User: What surface does this minibinder cover on its target, a transcriptional repressor from Anaerolineae (possibly one domain of it)?

Target: MACEELFIRSLRRRGFRLTPQREIILSALHQVTGLVTVEEILTQVQMVSTAVDVSTVYRTLDLLQELGVVASVVGNDGQRRYELLHHHGPHIHLVCMSCGEVIGASLDAFRPFMTHVQEQHGFQVGIEQLSITGRCARCCAAGNERDILSARSDSTADLSPVEARGGQLGTNHGKGGS

Starting binder: GLTQEQRQQIKYELFEVLLGMLEGARAGKSQEQVEEDAARSFMRIVEKHGSENVTPENMKWMHKMFEKLLEANQ

Predicted structure:
Amino acid sequence: MACEELFIRSLRRRGFRLTPQREIILSALHQVTGLVTVEEILTQVQMVSTAVDVSTVYRTLDLLQELGVVASVVGNDGQRRYELLHHHGPHIHLVCMSCGEVIGASLDAFRPFMTHVQEQHGFQVGIEQLSITGRCARCCAAGNERDILSARSDSTADLSPVEARGGQLGTNHGKGGS
Amino acid sequence: GLTQEQRQQIKYELFEVLLGMLEGARAGKSQEQVEEDAARSFMRIVEKHGSENVTPENMKWMHKMFEKLLEANQ
Repeated sequence: MACEELFIRSLRRRGFRLTPQREIILSALHQVTGLVTVEEILTQVQMVSTAVDVSTVYRTLDLLQELGVVASVVGNDGQRRYELLHHHGPHIHLVCMSCGEVIGASLDAFRPFMTHVQEQHGFQVGIEQLSITGRCARCCAAGNERDILSARSDSTADLSPVEARGGQLGTNHGKGGS
Repeated sequence: GLTQEQRQQIKYELFEVLLGMLEGARAGKSQEQVEEDAARSFMRIVEKHGSENVTPENMKWMHKMFEKLLEANQ
């Protein structure tokens, strides 16, 4: 039996109906790009229908996640965010714990790790739910700049005034700061 | 066989067929027109990926998708 015949027969058998609430949620989710909270989805949904409650949004997202068409990640603020997996397919989420940015990274670089884990432990990695915490490039650069400034400040403060009590031998005590 | 990413891509494309059917129904298309458009979209997926790559697993997943999403109407 051809695949398209099975597909159409399945649709006809089921009657192909959704509740209006699920249709509105799916439409809102399809319109959104990137990672969104349940509250953000609910706000969009409620522009169309105020009868949709948050529990229906959660249940629908849980169904879509179980089906593998929605991914989620917990941000640095502890809030779970969702995204519809688009044409790009699954990817790994990198969560910056400093600023909360979430970066989608290619799964290709992670494949050797997943293969290793399966070979060593027989463990199948659930890639659609995988996230890695760390610091993004911007926050790393800012921290390095801050560390440089802090080290310069500490070196000046620690070495100049306290131990030297009079040992700036230019000996003058206050080189006037400068 | 197919990689995990290729299987996921087919699943997402099948999910897009469902979204298109819902959109067509809201736009006032008859059930027959919605089904015909869906069959055409499904056949494009099969042609794109090869009929041998639309495995029983993808068909089983599609039935599960409809079952979970359509059960709320019952």

Expert: It covers a largely helical surface, where target F7, L11, F16, L26, L64 and L67 offer hydrophobic side chains among charged ones such as R14, R22 and E23. Binder helix 1 also reaches target L84 to P90, helix 2 lies near the target's N-terminal end, and helix 3 touches both target F7 and L67. Every structure and binding verdict here comes from computation, not experiment.

User: What does H63M do to the binder?

Expert: It is predicted to strengthen binding. In helix 3, histidine only grazes target S10, whereas methionine rests against S10 and F7. A flexible, nonpolar side chain probably suits that aromatic neighbor better. The change is carried forward.

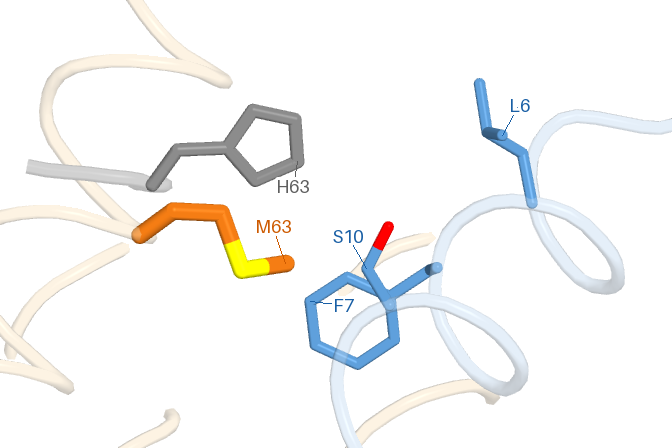
H63M, with the old side chain gray, the new one orange, and target L6, F7 and S10 blue. These views use one predicted model apiece and draw its polar contacts as dashes; the text goes by what most predictions agree on, which may be fewer bonds.

User: And L69D?

Expert: Predicted binding is far weaker, so leucine stays. This helix 3 residue nestles against target L63, L64 and L67, and the mutant has no reliable pose. Burying a charge among leucines is probably costly.

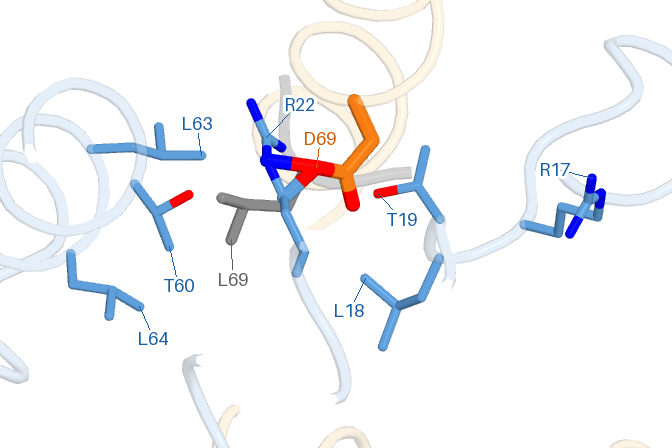
L69D near target R22, L63 and L64.

User: What about L18F/A38V?

Expert: The pair is predicted to weaken binding and is dropped. In helix 1, phenylalanine turns a glancing contact with target L26 into a fuller one. In helix 2, valine keeps target F7 and adds L11. However, binder Y12 and Q31 lose hydrogen bonds, so the extra bulk may disturb the fit elsewhere.

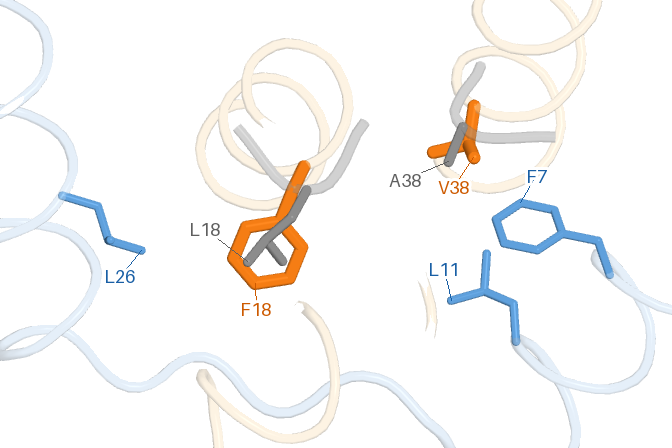
L18F/A38V with target F7, L11 and L26.

User: How does A39L/L69A fare?

Expert: It brings a large predicted loss, and neither change is kept. Binder A39, in helix 2, fits against target F7 and I8, while binder L69 meets the leucine patch. The mutant cannot be placed confidently; crowding at 39, a cavity at 69, or both could be responsible.

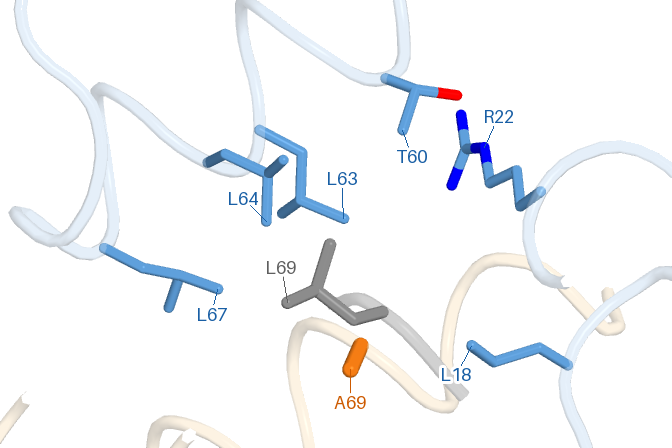
L69A with target L63, L64 and L67.

User: What happens with F66Y?

Expert: It is predicted to diminish binding sharply, so phenylalanine remains. That helix 3 ring lies against target F7, L11 and F16. Tyrosine yields no dependable pose, perhaps because this oily site has neither room nor a partner for a hydroxyl.

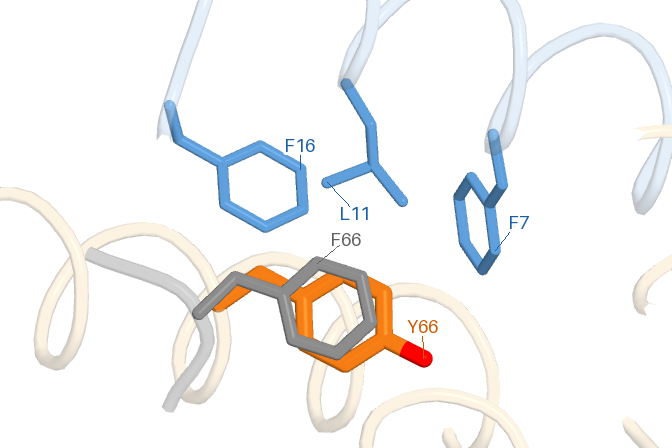
F66Y with target F7, L11 and F16.

User: And Q9K/L19I?

Expert: This pair is predicted to boost binding and joins H63M in the best design so far. In helix 1, lysine gives up glutamine's hydrogen bond to the target H87 backbone, while branched isoleucine keeps target H30 and adds L26. The binder shifts, its K11 forming a salt bridge with target E128 and its E16 a hydrogen bond with target H30. Neither change can be credited alone.

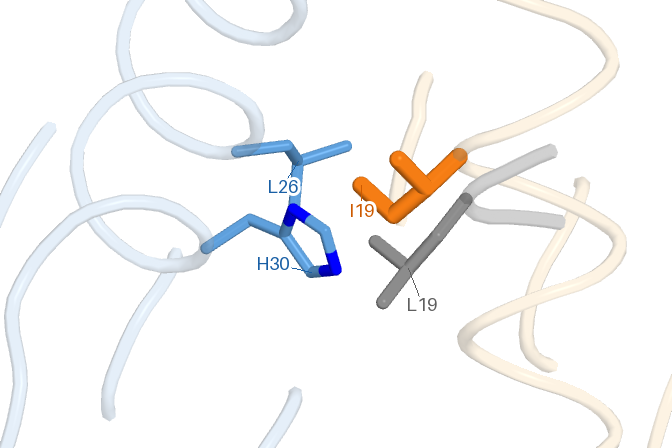
L19I beside target L26 and H30.

User: What does F42L/E67K do?

Expert: Predicted binding is much weaker, and the pair is discarded. In helix 2, leucine keeps target F7 and adds E4 and I8 as the pose moves. In helix 3, glutamate hydrogen-bonds to target S10, pairs with R13 and touches R14, whereas lysine finds no lasting partner. Repulsion from those arginines may contribute.

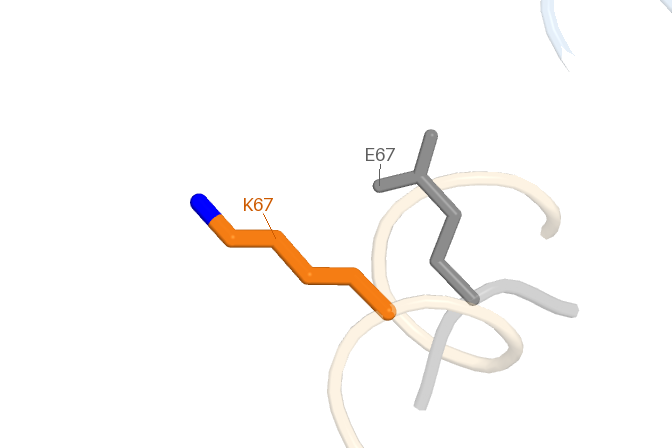
E67K, with the old binder overlaid on the new pose.

User: How about E16P/M63L?

Expert: It gives a large predicted loss and is set aside. Binder E16 bonds to target H30 and binder M63 now touches target L6, but the mutant's placement is uncertain. Proline could distort helix 1, though leucine's part cannot be separated.

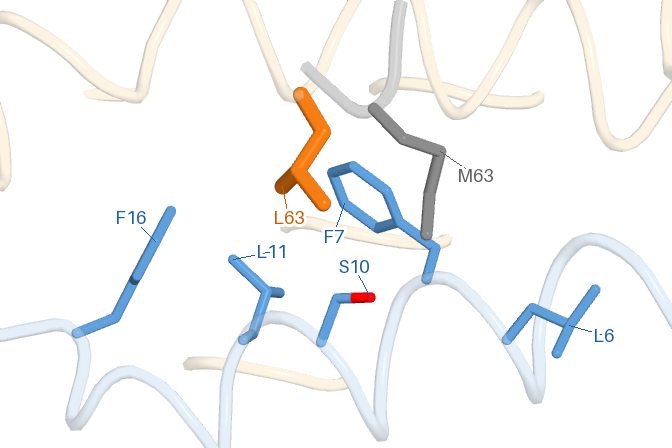
M63L near target L6, F7 and S10.

User: And L22N/M65L?

Expert: Predicted binding is stronger, and both changes are carried forward. In helix 1, asparagine retains target L18 and E23 but releases F16 and L26. In helix 3, leucine meets target L67 as methionine does. A polar residue may suit the area by target E23, and binder L18, V34 and L70 gain contacts, but the cause is not isolated.

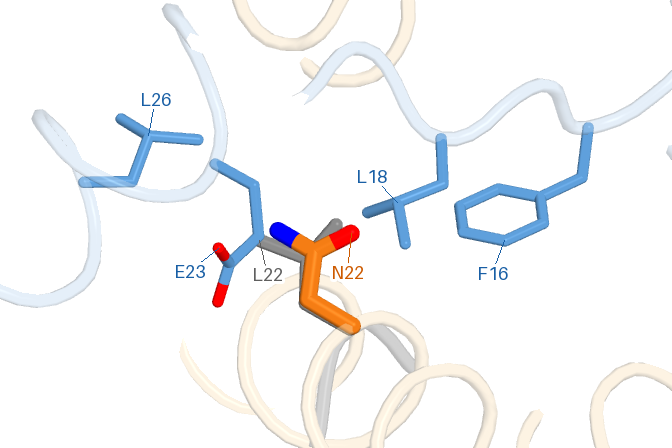
L22N with target F16, L18, E23 and L26.

User: What comes of M59F/A72V?

Expert: Predicted binding is about the same, so neither helix 3 change is adopted. Position 59 touches target C3 either way. Valine preserves alanine's backbone hydrogen bond to target R22 and contact with L63, and adds L64, but contacts lost elsewhere may offset that.

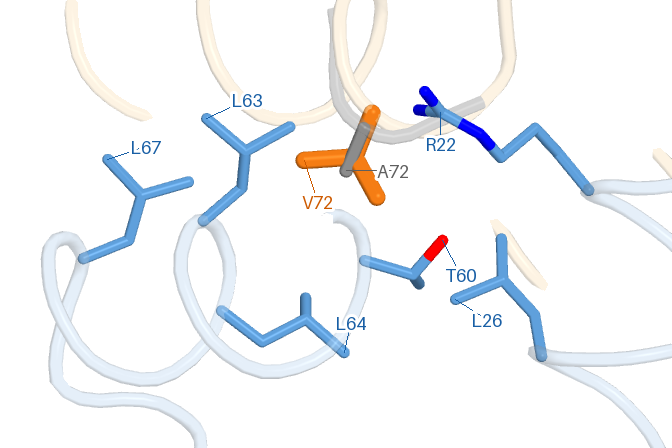
A72V near target R22, L63 and L64.

User: And M59F alone?

Expert: Predicted binding is essentially unchanged, and methionine stays. The ring simply takes over the contact with target C3, suggesting that either hydrophobic shape serves.

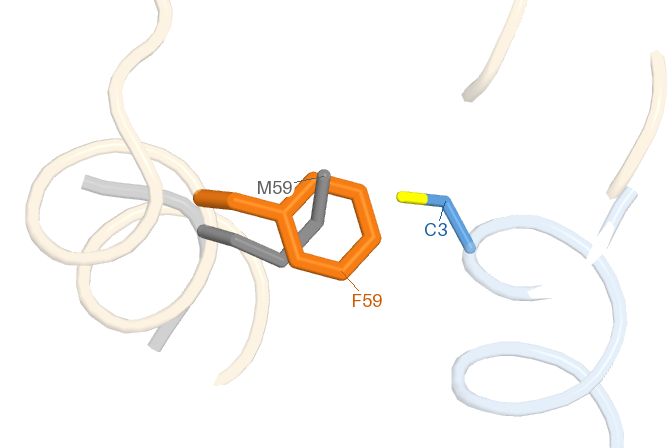
M59F beside target C3.

User: What about S51R/N58D?

Expert: Predicted binding holds about level, and the pair is not kept. Neither loop position 51 nor helix 3 position 58 steadily engages the target before or after, which probably explains why the new charges matter little.

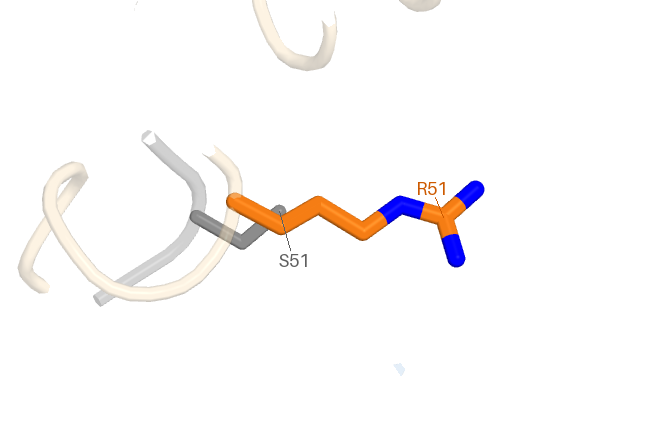
A close-up of S51R.

User: How does E16K/M21E fare?

Expert: It is predicted to weaken binding greatly and is rejected. In helix 1, position 16 loses its hydrogen bond to target H30, and position 21 loses target L11 and F16. The pose shifts, with neither new residue holding a contact. Glutamate is plausibly a poor match for that nonpolar patch, though either change could be responsible.

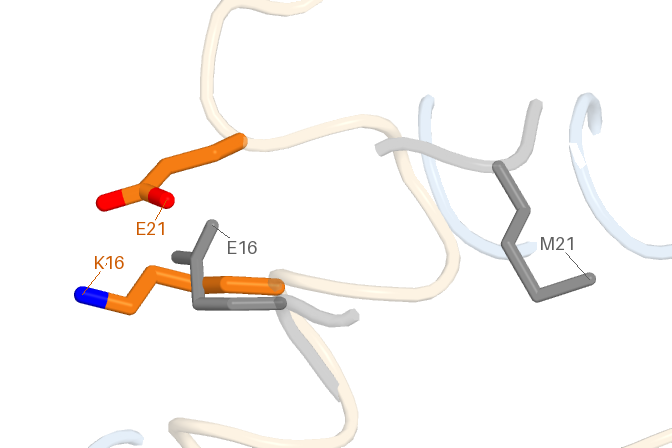
E16K/M21E, with the old binder overlaid on the new pose.

User: And L18F/I19Y?

Expert: The predicted loss is large, so both are dropped. Position 18 still meets target L26, and tyrosine adds target S27 to L26 and H30. Yet binder Q8, L65 and N73 each lose a contact. Two rings beside target L26 may be too bulky for the rest to settle.

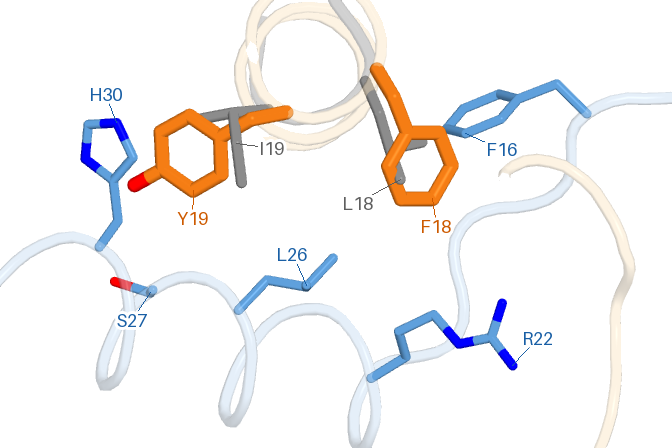
L18F/I19Y with target L26, S27 and H30.

User: What does S51R do by itself?

Expert: It makes no appreciable difference to predicted binding, and serine stays. Neither side chain has a stable target contact from this loop.

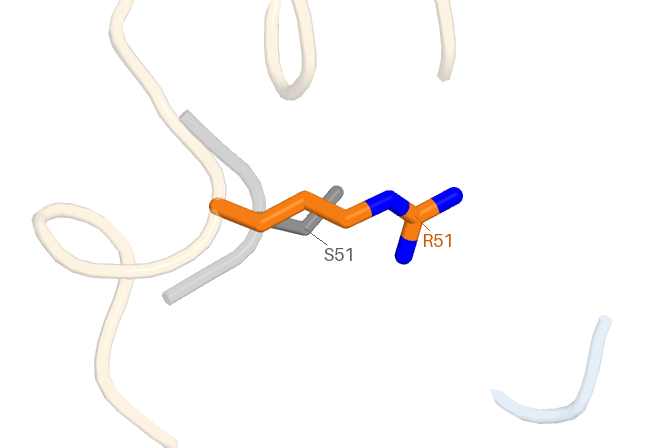
S51R in close-up.

User: How about I19Q/Q74F?

Expert: It is predicted to diminish binding substantially and is not retained. Glutamine at 19 keeps target L26 but loses H30. At the binder's C-terminus, phenylalanine spreads over target R14 to R17, replacing a backbone hydrogen bond to target R22. The new packing apparently cannot repay what is lost.

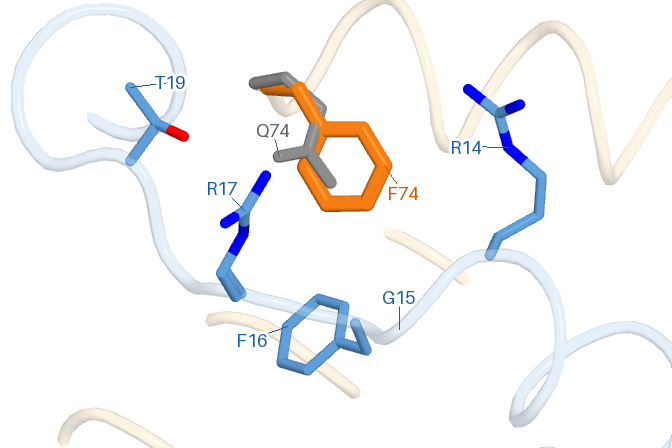
Q74F with target R14, G15, F16 and R17.

User: What happens with M63K/L69N?

Expert: Predicted binding is far weaker, so neither is kept. Lysine leaves target L6 and F7 and only skims S10, while asparagine still touches target L67. Both put polar groups where nonpolar ones meet hydrophobic target residues, a likely cost.

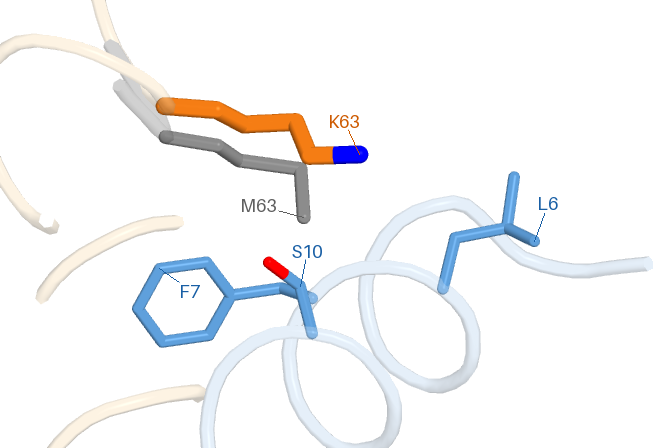
M63K with target L6, F7 and S10.

User: And Q8M/L18F?

Expert: It brings a large predicted loss and is discarded. In helix 1, methionine keeps target L85 and P90 and adds I127 and E128, but cannot make glutamine's hydrogen bond to the target G68 backbone. Phenylalanine again meets target L26. Every mutant containing L18F fares worse, which makes it suspect, although it never appears alone.

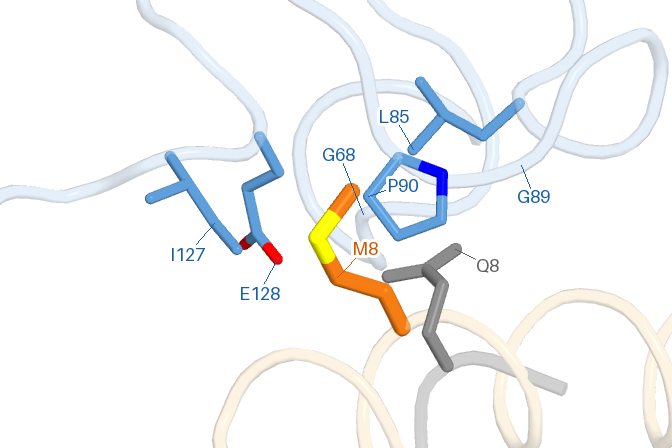
Q8M near target G68, L85, P90 and I127.

User: Which design is best overall?

Expert: The one carrying Q9K/L19I/L22N/H63M/M65L. Its predicted binding is far stronger than the starting design's, and its interface is modelled with confidence.

Final binder: GLTQEQRQKIKYELFEVLIGMNEGARAGKSQEQVEEDAARSFMRIVEKHGSENVTPENMKWMMKLFEKLLEANQ

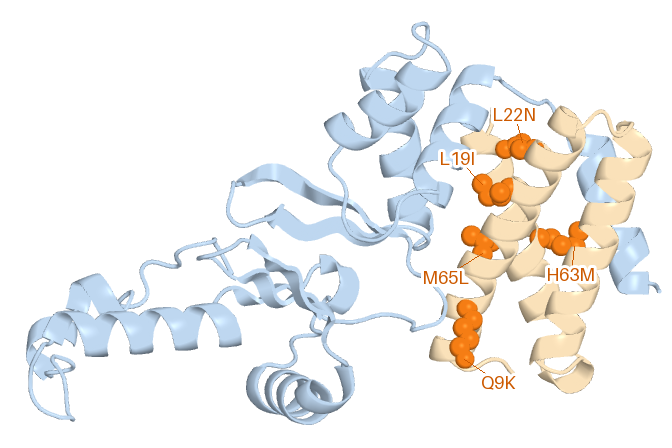
The final complex, target pale blue and binder pale orange, with changed side chains as orange spheres.

User: So what does this target want from a binder?

Expert: The predictions favor closely fitting hydrophobic side chains along binder helix 3. Single changes give the clearest evidence: methionine at 63 by target L6 and F7, phenylalanine at 66 against target F7 and L11, and leucine at 69 on target L67.

Paired changes suggest, less firmly, keeping the binder's aliphatic L18, I19, M21 and L65, small A38 and A39, and polar N22. They also support binder Q8, E16 and E67 as hydrogen-bond partners for target G68, H30 and S10, respectively. Binder Y12 and F15 provide broad aromatic contact around target L84 but are never varied, while binder positions 51, 58, 59 and 72 tolerate the changes tried.

The predictions disfavor aspartate at binder position 69 and tyrosine at 66. More tentatively, they argue against charges at 21 and 63, lysine at 67, proline at 16 and rings at 18 and 19. Extra contact from a bigger side chain often comes with weaker predicted binding when existing packing or hydrogen bonds give way.